# Nanobody changes against a bacterial AMP-binding enzyme C-terminal domain

The starting design was a 121-residue nanobody that used all three CDRs and part of its framework to sit against the helices and strands of its target, a bacterial AMP-binding enzyme C-terminal domain-containing protein.

Target sequence: MKSFKRTGGENIYPAELEELLVGVPGLAEAVVIGRPDNTWGEVPLVVAVRQAESSTTDEDVLAVFVDRVARFKRPKAVTWVGALPRTAMGKVQKHVLRDDLA

Starting design: QVQLVESGGGLVQAGGSLRLSCAASGFTISTYMAWWYRQAPGKEREWVAAIRSSGDRTWYADSVKGRFTISRDNAKNTVYLQMNSLKPEDTAVYYCNVLRARYTGRFEEYWGQGTQVTVSA

Computed backbone of the complex, before any changes:
């Protein structure tokens, strides 16, 4: 089980946030990663692959969470990528995404 | 200086109405998604409403649907919360929040200082 923390020591579990993104119109796939933040320690970011010809915006994706998670868990940004990096076993390589977004 | 300033709070009897304003200065609010939150004494800050930067889509917490309306006037650099049919349980400090996603997963976020709304029985 993987998590990251915000300032103040509360855990954020990416899997909880990722479950809310399943079936969202316009997303082919998505994961959540943490990014260091000067104010919060770490903040959740969505990294998503857009379904072809979708008009889904960053704001539409961010709105998924508004009534579904505590405020400190709310993702702060969406980054669109062509594909998620994966191991031969099919696991998303989140460290590659974190390095690319640093 | 960059600021968000909420106003329009006060004391009102149950069943009454208030209109909150959230005015931005030092930056242009038109490219930001806007949110209202509230925090009652001893409770976590909870989400109330949200509006797209364009103003063409809104979302509401179940507890306020049909009673509260979020809106924006981008020309006046202001976001509003019209609160009707107020109940004592709406008593809270109300906060304005704006957020804009940037390239590479960066973001810009501002919070106001809050405005007190007190609804008496």
């Amino acid at each position: 089980m993987k998590s990251f923390k915000r300032t103040g020591g509360e855990n954020i579990y990416p899997a909880e946030l990722e479950e809310l993104l399943v079936g969202v119109p316009g997303l082919a796939e998505a994961v959540v990663i943490g990014r260091p933040d000067n104010t919060w320690g770490e903040v959740p970011l969505v990294v998503a692959v857009r379904q072809a010809e979708s008009s889904t915006t960053d704001e539409d994706v961010l709105a998924v969470f508004v009534d579904r998670v505590a405020r400190f868990k709310r993702p702060k940004a969406v980054t669109w990528v062509g594909a998620l990096p994966r191991t031969a076993m099919g696991k998303v390589q989140k460290h590659v995404l974190r390095d690319d977004l640093a | 200086q960059v600021q968000l300033v909420e106003s329009g709070g006060g004391l009102v009897q149950a069943g009454g109405s208030l209109r909150l304003s959230c005015a931005a200065s030092g930056f242009t609010i038109s490219t930001y998604m806007a949110w209202w939150y509230r925090q009652a004494p001893g409770k976590e800050r909870e989400w109330v409403a949200a509006i797209r930067s364009s103003g063409d889509r809104t979302w509401y917490a179940d507890s306020v649907k049909g009673r509260f309306t979020i809106s924006r006037d981008n020309a006046k650099n202001t976001v509003y919360l019209q609160m009707n049919s107020l109940k004592p349980e709406d008593t809270a400090v109300y906060y304005c929040n704006v957020l804009r996603a940037r390239y590479t997963g960066r973001f810009e976020e501002y919070w106001g200082q809050g405005t007190q709304v007190t609804v008496s029985a």

Numbering runs sequentially along each chain, not by an antibody scheme. All structures and shifts in binding described here were computed, not measured.

CDR1 and CDR2 faced the target helix carrying Glu59, Asp60 and Ala63. The framework covered target Val66, Asp67, Arg71 and Arg74, while CDR3 ran past target Lys76 to the strand residues Arg35 and Thr79.

## M33A+R52S

Predicted affinity after M33A+R52S turned out far lower, with no reliable pose. Met33 in CDR1 had rested against target Glu59 and Ala63, and Arg52 in CDR2 had formed a salt bridge with target Asp60. The shorter replacements probably gave up both packing and charge pairing on this acidic helix.

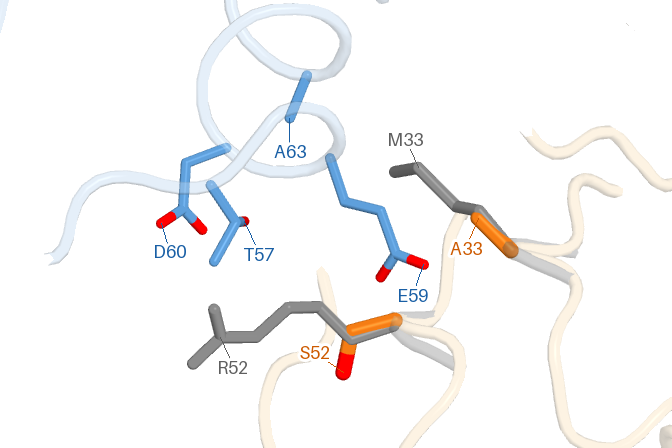
M33A+R52S overlaid on the earlier pose near target Glu59, Asp60 and Ala63, with old side chains gray, new ones orange and target residues blue. In every panel, a dashed line is a polar contact in that particular model; some don't hold up in repeat predictions, and the text doesn't count them.

## A101P+F107L

The next candidate carried A101P+F107L, and predicted binding declined sharply. In CDR3, Ala101 had lain against target Asp58 and Ala77, and Phe107 against target Val43 and Lys76. No dependable placement emerged, perhaps because proline constrained the loop or leucine offered less surface than the ring.

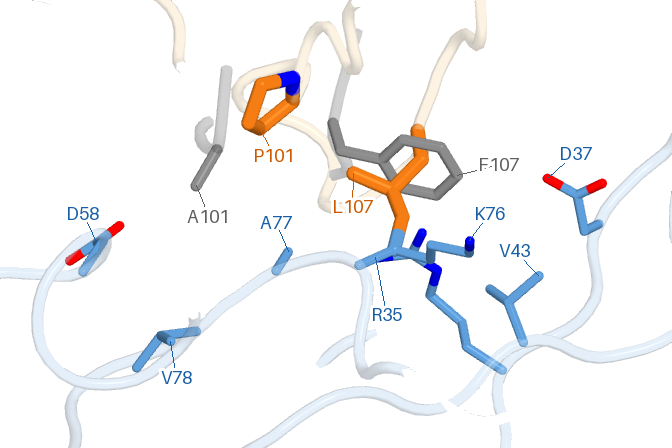
A101P+F107L near target Val43, Asp58, Lys76 and Ala77.

## R106E+E109A

Against the working design, R106E+E109A greatly diminished predicted binding and left the pose uncertain. Binder Arg106 had sat near target Arg35, so glutamate might have relieved a repulsion. Alanine, however, could not keep the salt bridges from binder Glu109 to target Arg74 and Lys76.

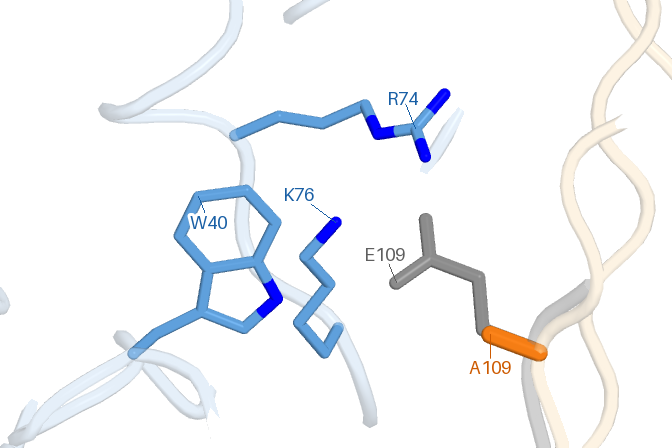
E109A overlaid on the earlier pose near target Arg74 and Lys76.

## L99F+F107L

With L99F+F107L, computed affinity came out much lower, and the complex could not be modelled with confidence. Both CDR3 residues had leaned on target Lys76. F107L had now appeared in two large declines, casting suspicion on it without isolating it.

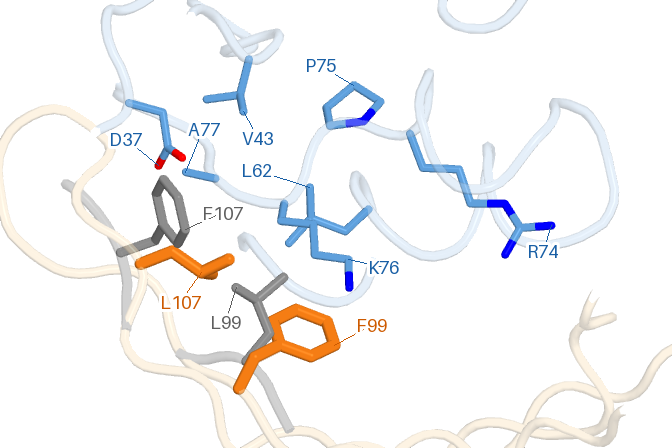
L99F+F107L near target Val43, Leu62 and Lys76.

## S53D+R106K

The binder next received S53D+R106K, and the prediction was a steep decline with no settled pose. Ser53 in CDR2 had hydrogen-bonded to target Glu59 through both backbone and side chain, and aspartate would have set one acid against another. Binder Lys106 kept a positive charge beside target Arg35.

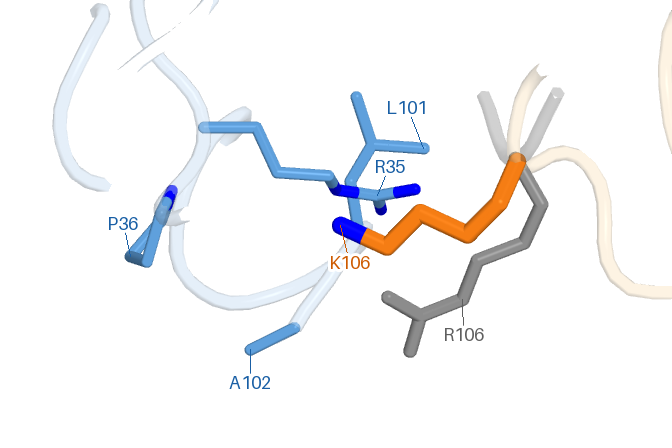
R106K overlaid on the earlier pose near target Arg35 and Pro36.

## R57N+L99W

Compared with the working design, R57N+L99W improved predicted binding, and both changes were carried forward. Binder Leu99 had contacted only target Lys76. Trp99 spread across target Asp58, Glu59 and Leu62 and hydrogen-bonded to the Lys76 backbone, as its broad ring and NH group allowed. This plausibly outweighed the loss in CDR2, where Asn57 only grazed target Asp60 in place of a salt bridge.

Binder Asp62 also gained a backbone hydrogen bond to target Asp67. Binder Trp35 and Asn97 lost contact with target Arg74, as did binder Ala101 with target Ala77.

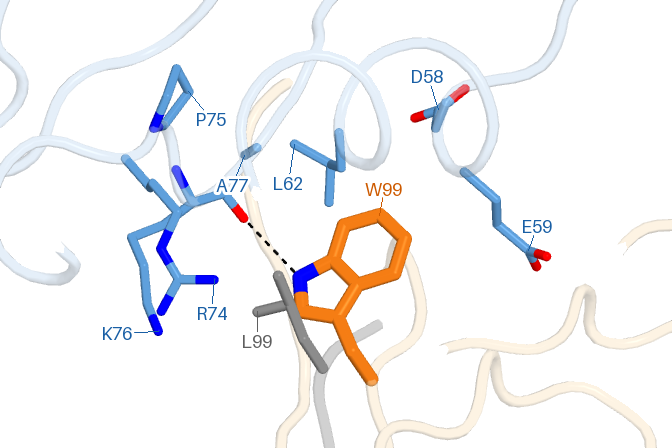
L99W near target Asp58, Glu59, Leu62 and Lys76.

## Y103W+R106L

Expected affinity following Y103W+R106L was far lower, with no trustworthy pose. Tyr103 in CDR3 had made no stable contact, and leucine at binder position 106 removed a like charge near target Arg35. These contacts did not explain the decline.

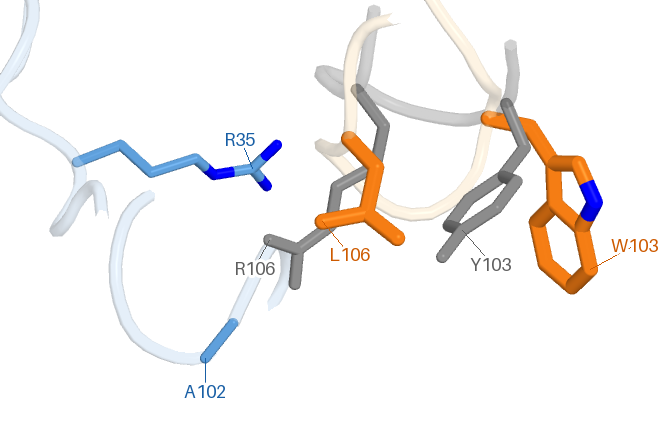
Y103W+R106L overlaid on the earlier pose near target Arg35 and Ala102.

## M33F+T104S

Another candidate combined M33F+T104S, and modelled binding fell heavily, leaving its placement unresolved. A rigid ring may have fitted poorly where binder Met33 met target Glu59. Binder Thr104 had bonded to target Arg35 through its backbone, which serine could in principle also do.

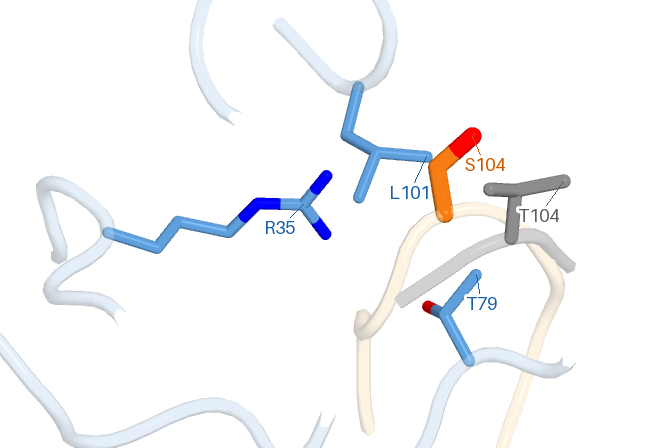
T104S overlaid on the earlier pose near target Arg35, Thr79 and Leu101.

## T104Q+F107E

Relative to the working design, T104Q+F107E weakened predicted binding greatly and gave no reliable pose. Glutamine retained the backbone through which binder Thr104 had held target Arg35. Glutamate might have paired with target Lys76, but lacked the flat face that binder Phe107 had laid against it.

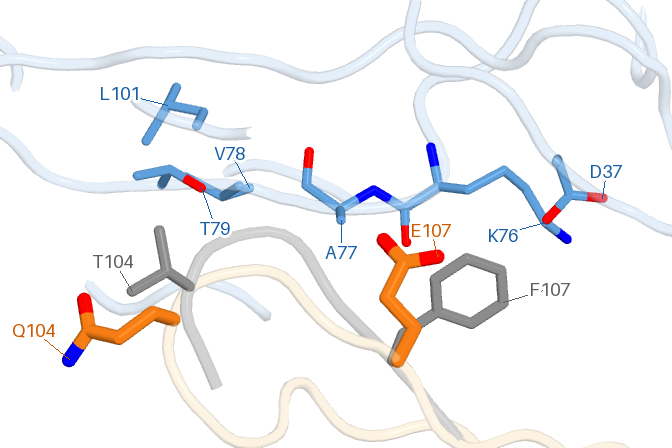
T104Q+F107E overlaid on the earlier pose near target Asp37, Lys76 and Thr79.

## S53R+G105N

Predicted affinity with S53R+G105N proved much lower, and the pose was uncertain. Arginine complemented target Glu59 in charge but was far bulkier than the hydrogen-bonding binder Ser53. Binder Gly105 had made backbone hydrogen bonds to target Arg35 and Thr79, a close approach that a side chain may have obstructed.

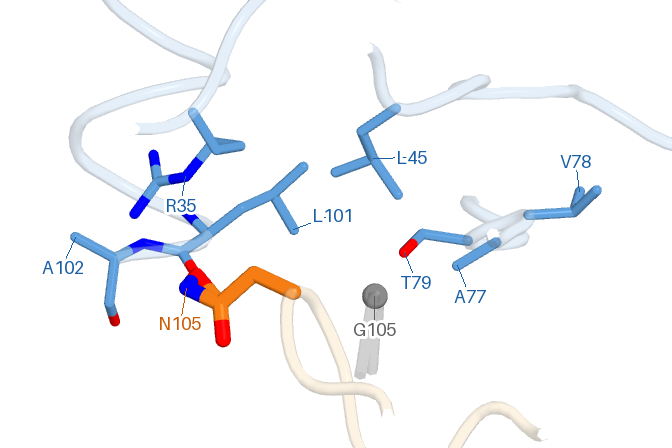
G105N near target Arg35, Leu45 and Thr79.

## E108G+E109D

CDR3 was then altered by E108G+E109D, and the computed result was a large decline without a dependable pose. Binder Glu108 had no lasting contact, though glycine could have loosened the loop. Aspartate may have been too short to keep the salt bridge from binder Glu109 to target Lys76.

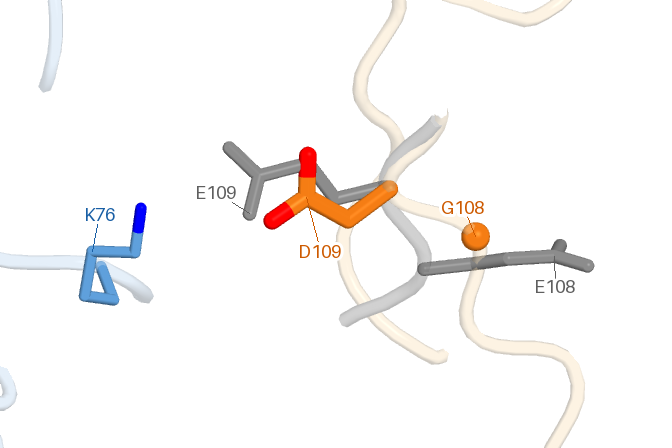
E108G+E109D overlaid on the earlier pose near target Lys76.

## N97M+Y103W

Judged against the working design, N97M+Y103W strengthened predicted binding, and the pair was kept. Neither CDR3 position had held a stable contact beforehand. Met97 only brushed target Arg74, and Trp103 still made none.

The gain may have been indirect: binder Trp35 regained packing and Glu109 its salt bridge with target Arg74, although binder Tyr37 lost packing there. Y103W was evidently tolerable, which pointed toward R106L in the earlier pairing.

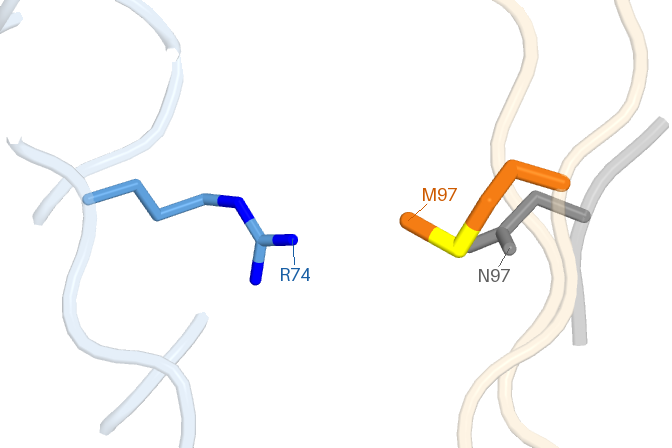
N97M near target Arg74.

## A101R+R106L

After A101R+R106L, modelled affinity was far lower, with no clear placement. Binder Ala101 had just skimmed target Asp58, and arginine may have lacked room despite its complementary charge. Binder Arg106 had by now been lying against target Arg35, a contact that leucine might not have reproduced.

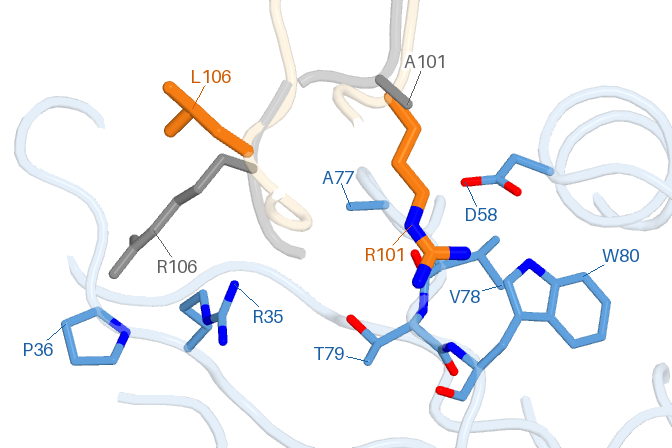
A101R+R106L overlaid on the earlier pose near target Arg35, Asp58 and Ala77.

## N57R+T104R

The changes N57R+T104R brought a predicted improvement and entered the working design. Binder Asn57 had drifted out of steady contact, and restoring arginine recovered the salt bridge to target Asp60. Binder Thr104 had come to touch target Arg35, Thr79 and Leu101 only lightly. Arg104 made a backbone hydrogen bond to target Arg35 and also reached the backbone of target Asp100, on the final helix. Either change could have supplied the gain.

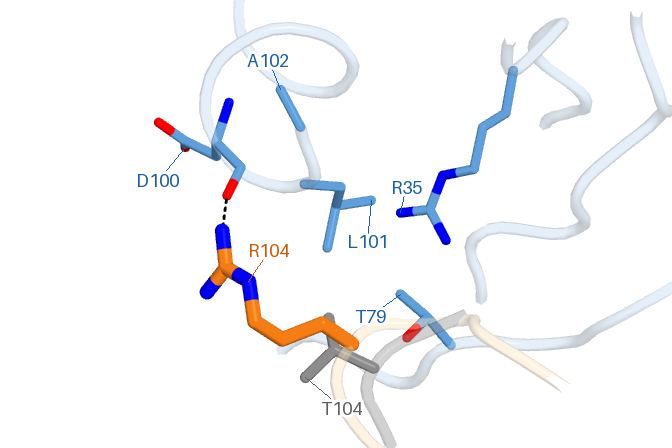
T104R near target Arg35, Thr79, Asp100 and Leu101.

## R57T+F107Y

Set against the working design, R57T+F107Y left predicted binding about the same and was not kept. Binder Thr57 gave up the salt bridge to target Asp60. Binder Tyr107 preserved the ring's packing on target Lys76 and Ala77 and added a hydrogen bond to target Asp37, so the effects may have cancelled. Binder Ala101 gained packing on target Asp58, while binder Arg52 lost it on target Glu59.

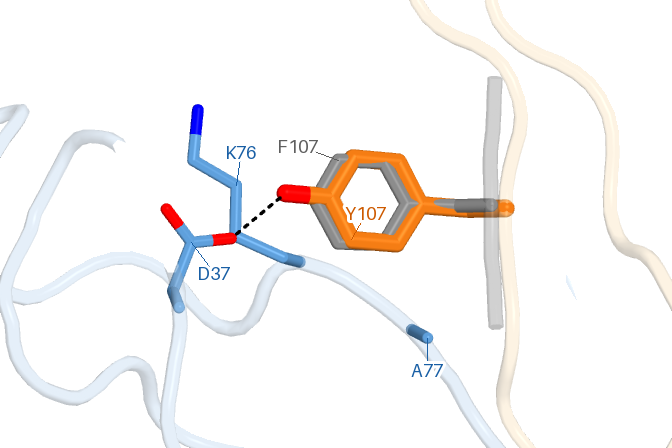
F107Y near target Asp37, Lys76 and Ala77.

## W99L+R106L

Computed affinity following W99L+R106L turned out far lower, with no reliable pose. Leucine could supply neither the broad packing of binder Trp99 nor its hydrogen bond to the target Lys76 backbone. Yet the starting design had held its pose with Leu99, so replacing binder Arg106, which lay against target Arg35, probably contributed.

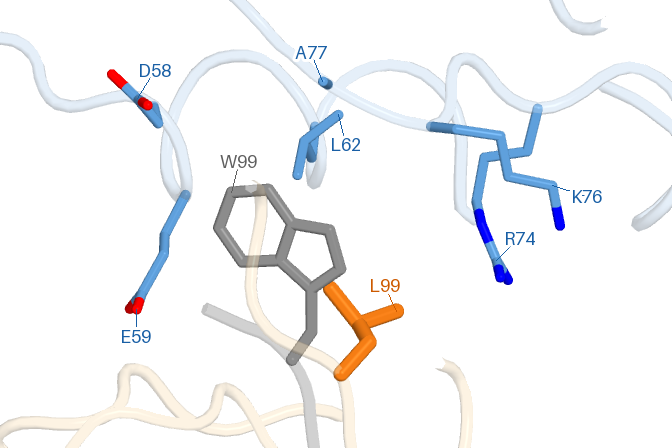
W99L overlaid on the earlier pose near target Asp58, Glu59, Leu62 and Lys76.

## The final design

The best design carried N97M+L99W+Y103W+T104R, with Arg57 restored. It was predicted to bind far better than the start, with a confidently modelled interface.

Final design: QVQLVESGGGLVQAGGSLRLSCAASGFTISTYMAWWYRQAPGKEREWVAAIRSSGDRTWYADSVKGRFTISRDNAKNTVYLQMNSLKPEDTAVYYCMVWRARWRGRFEEYWGQGTQVTVSA

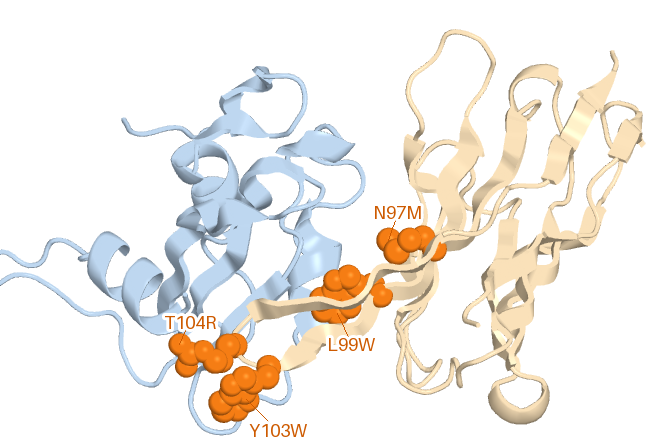
The whole final complex, with the target pale blue, the binder pale orange and side chains differing from the start as orange spheres.

## What the target favored

Since changes always came in pairs, each preference is an inference. Along the target's acidic helix, the predictions favored binder Met33 and a small hydrogen-bonding Ser53 at Glu59, with binder Arg52 and the more replaceable Arg57 at Asp60. The framework aromatics Trp35, Tyr37, Trp47 and Trp59 covered the neighboring surface but were never varied.

In CDR3, the predictions favored tryptophan at 99, spanning the helix and target Lys76. That lysine was also served by an aromatic ring at 107 and a full-length glutamate at 109. Near target Arg35, Thr79 and Asp100, they favored binder Arg104 and Gly105. Met97 and Trp103 helped as a pair, for unclear reasons.

The predictions argued against shortening the side chains that formed these anchors, removing the ring at binder position 107, or putting proline or arginine at 101. They also argued against replacing binder Arg106 merely because it faced another arginine: every candidate that did so fared far worse.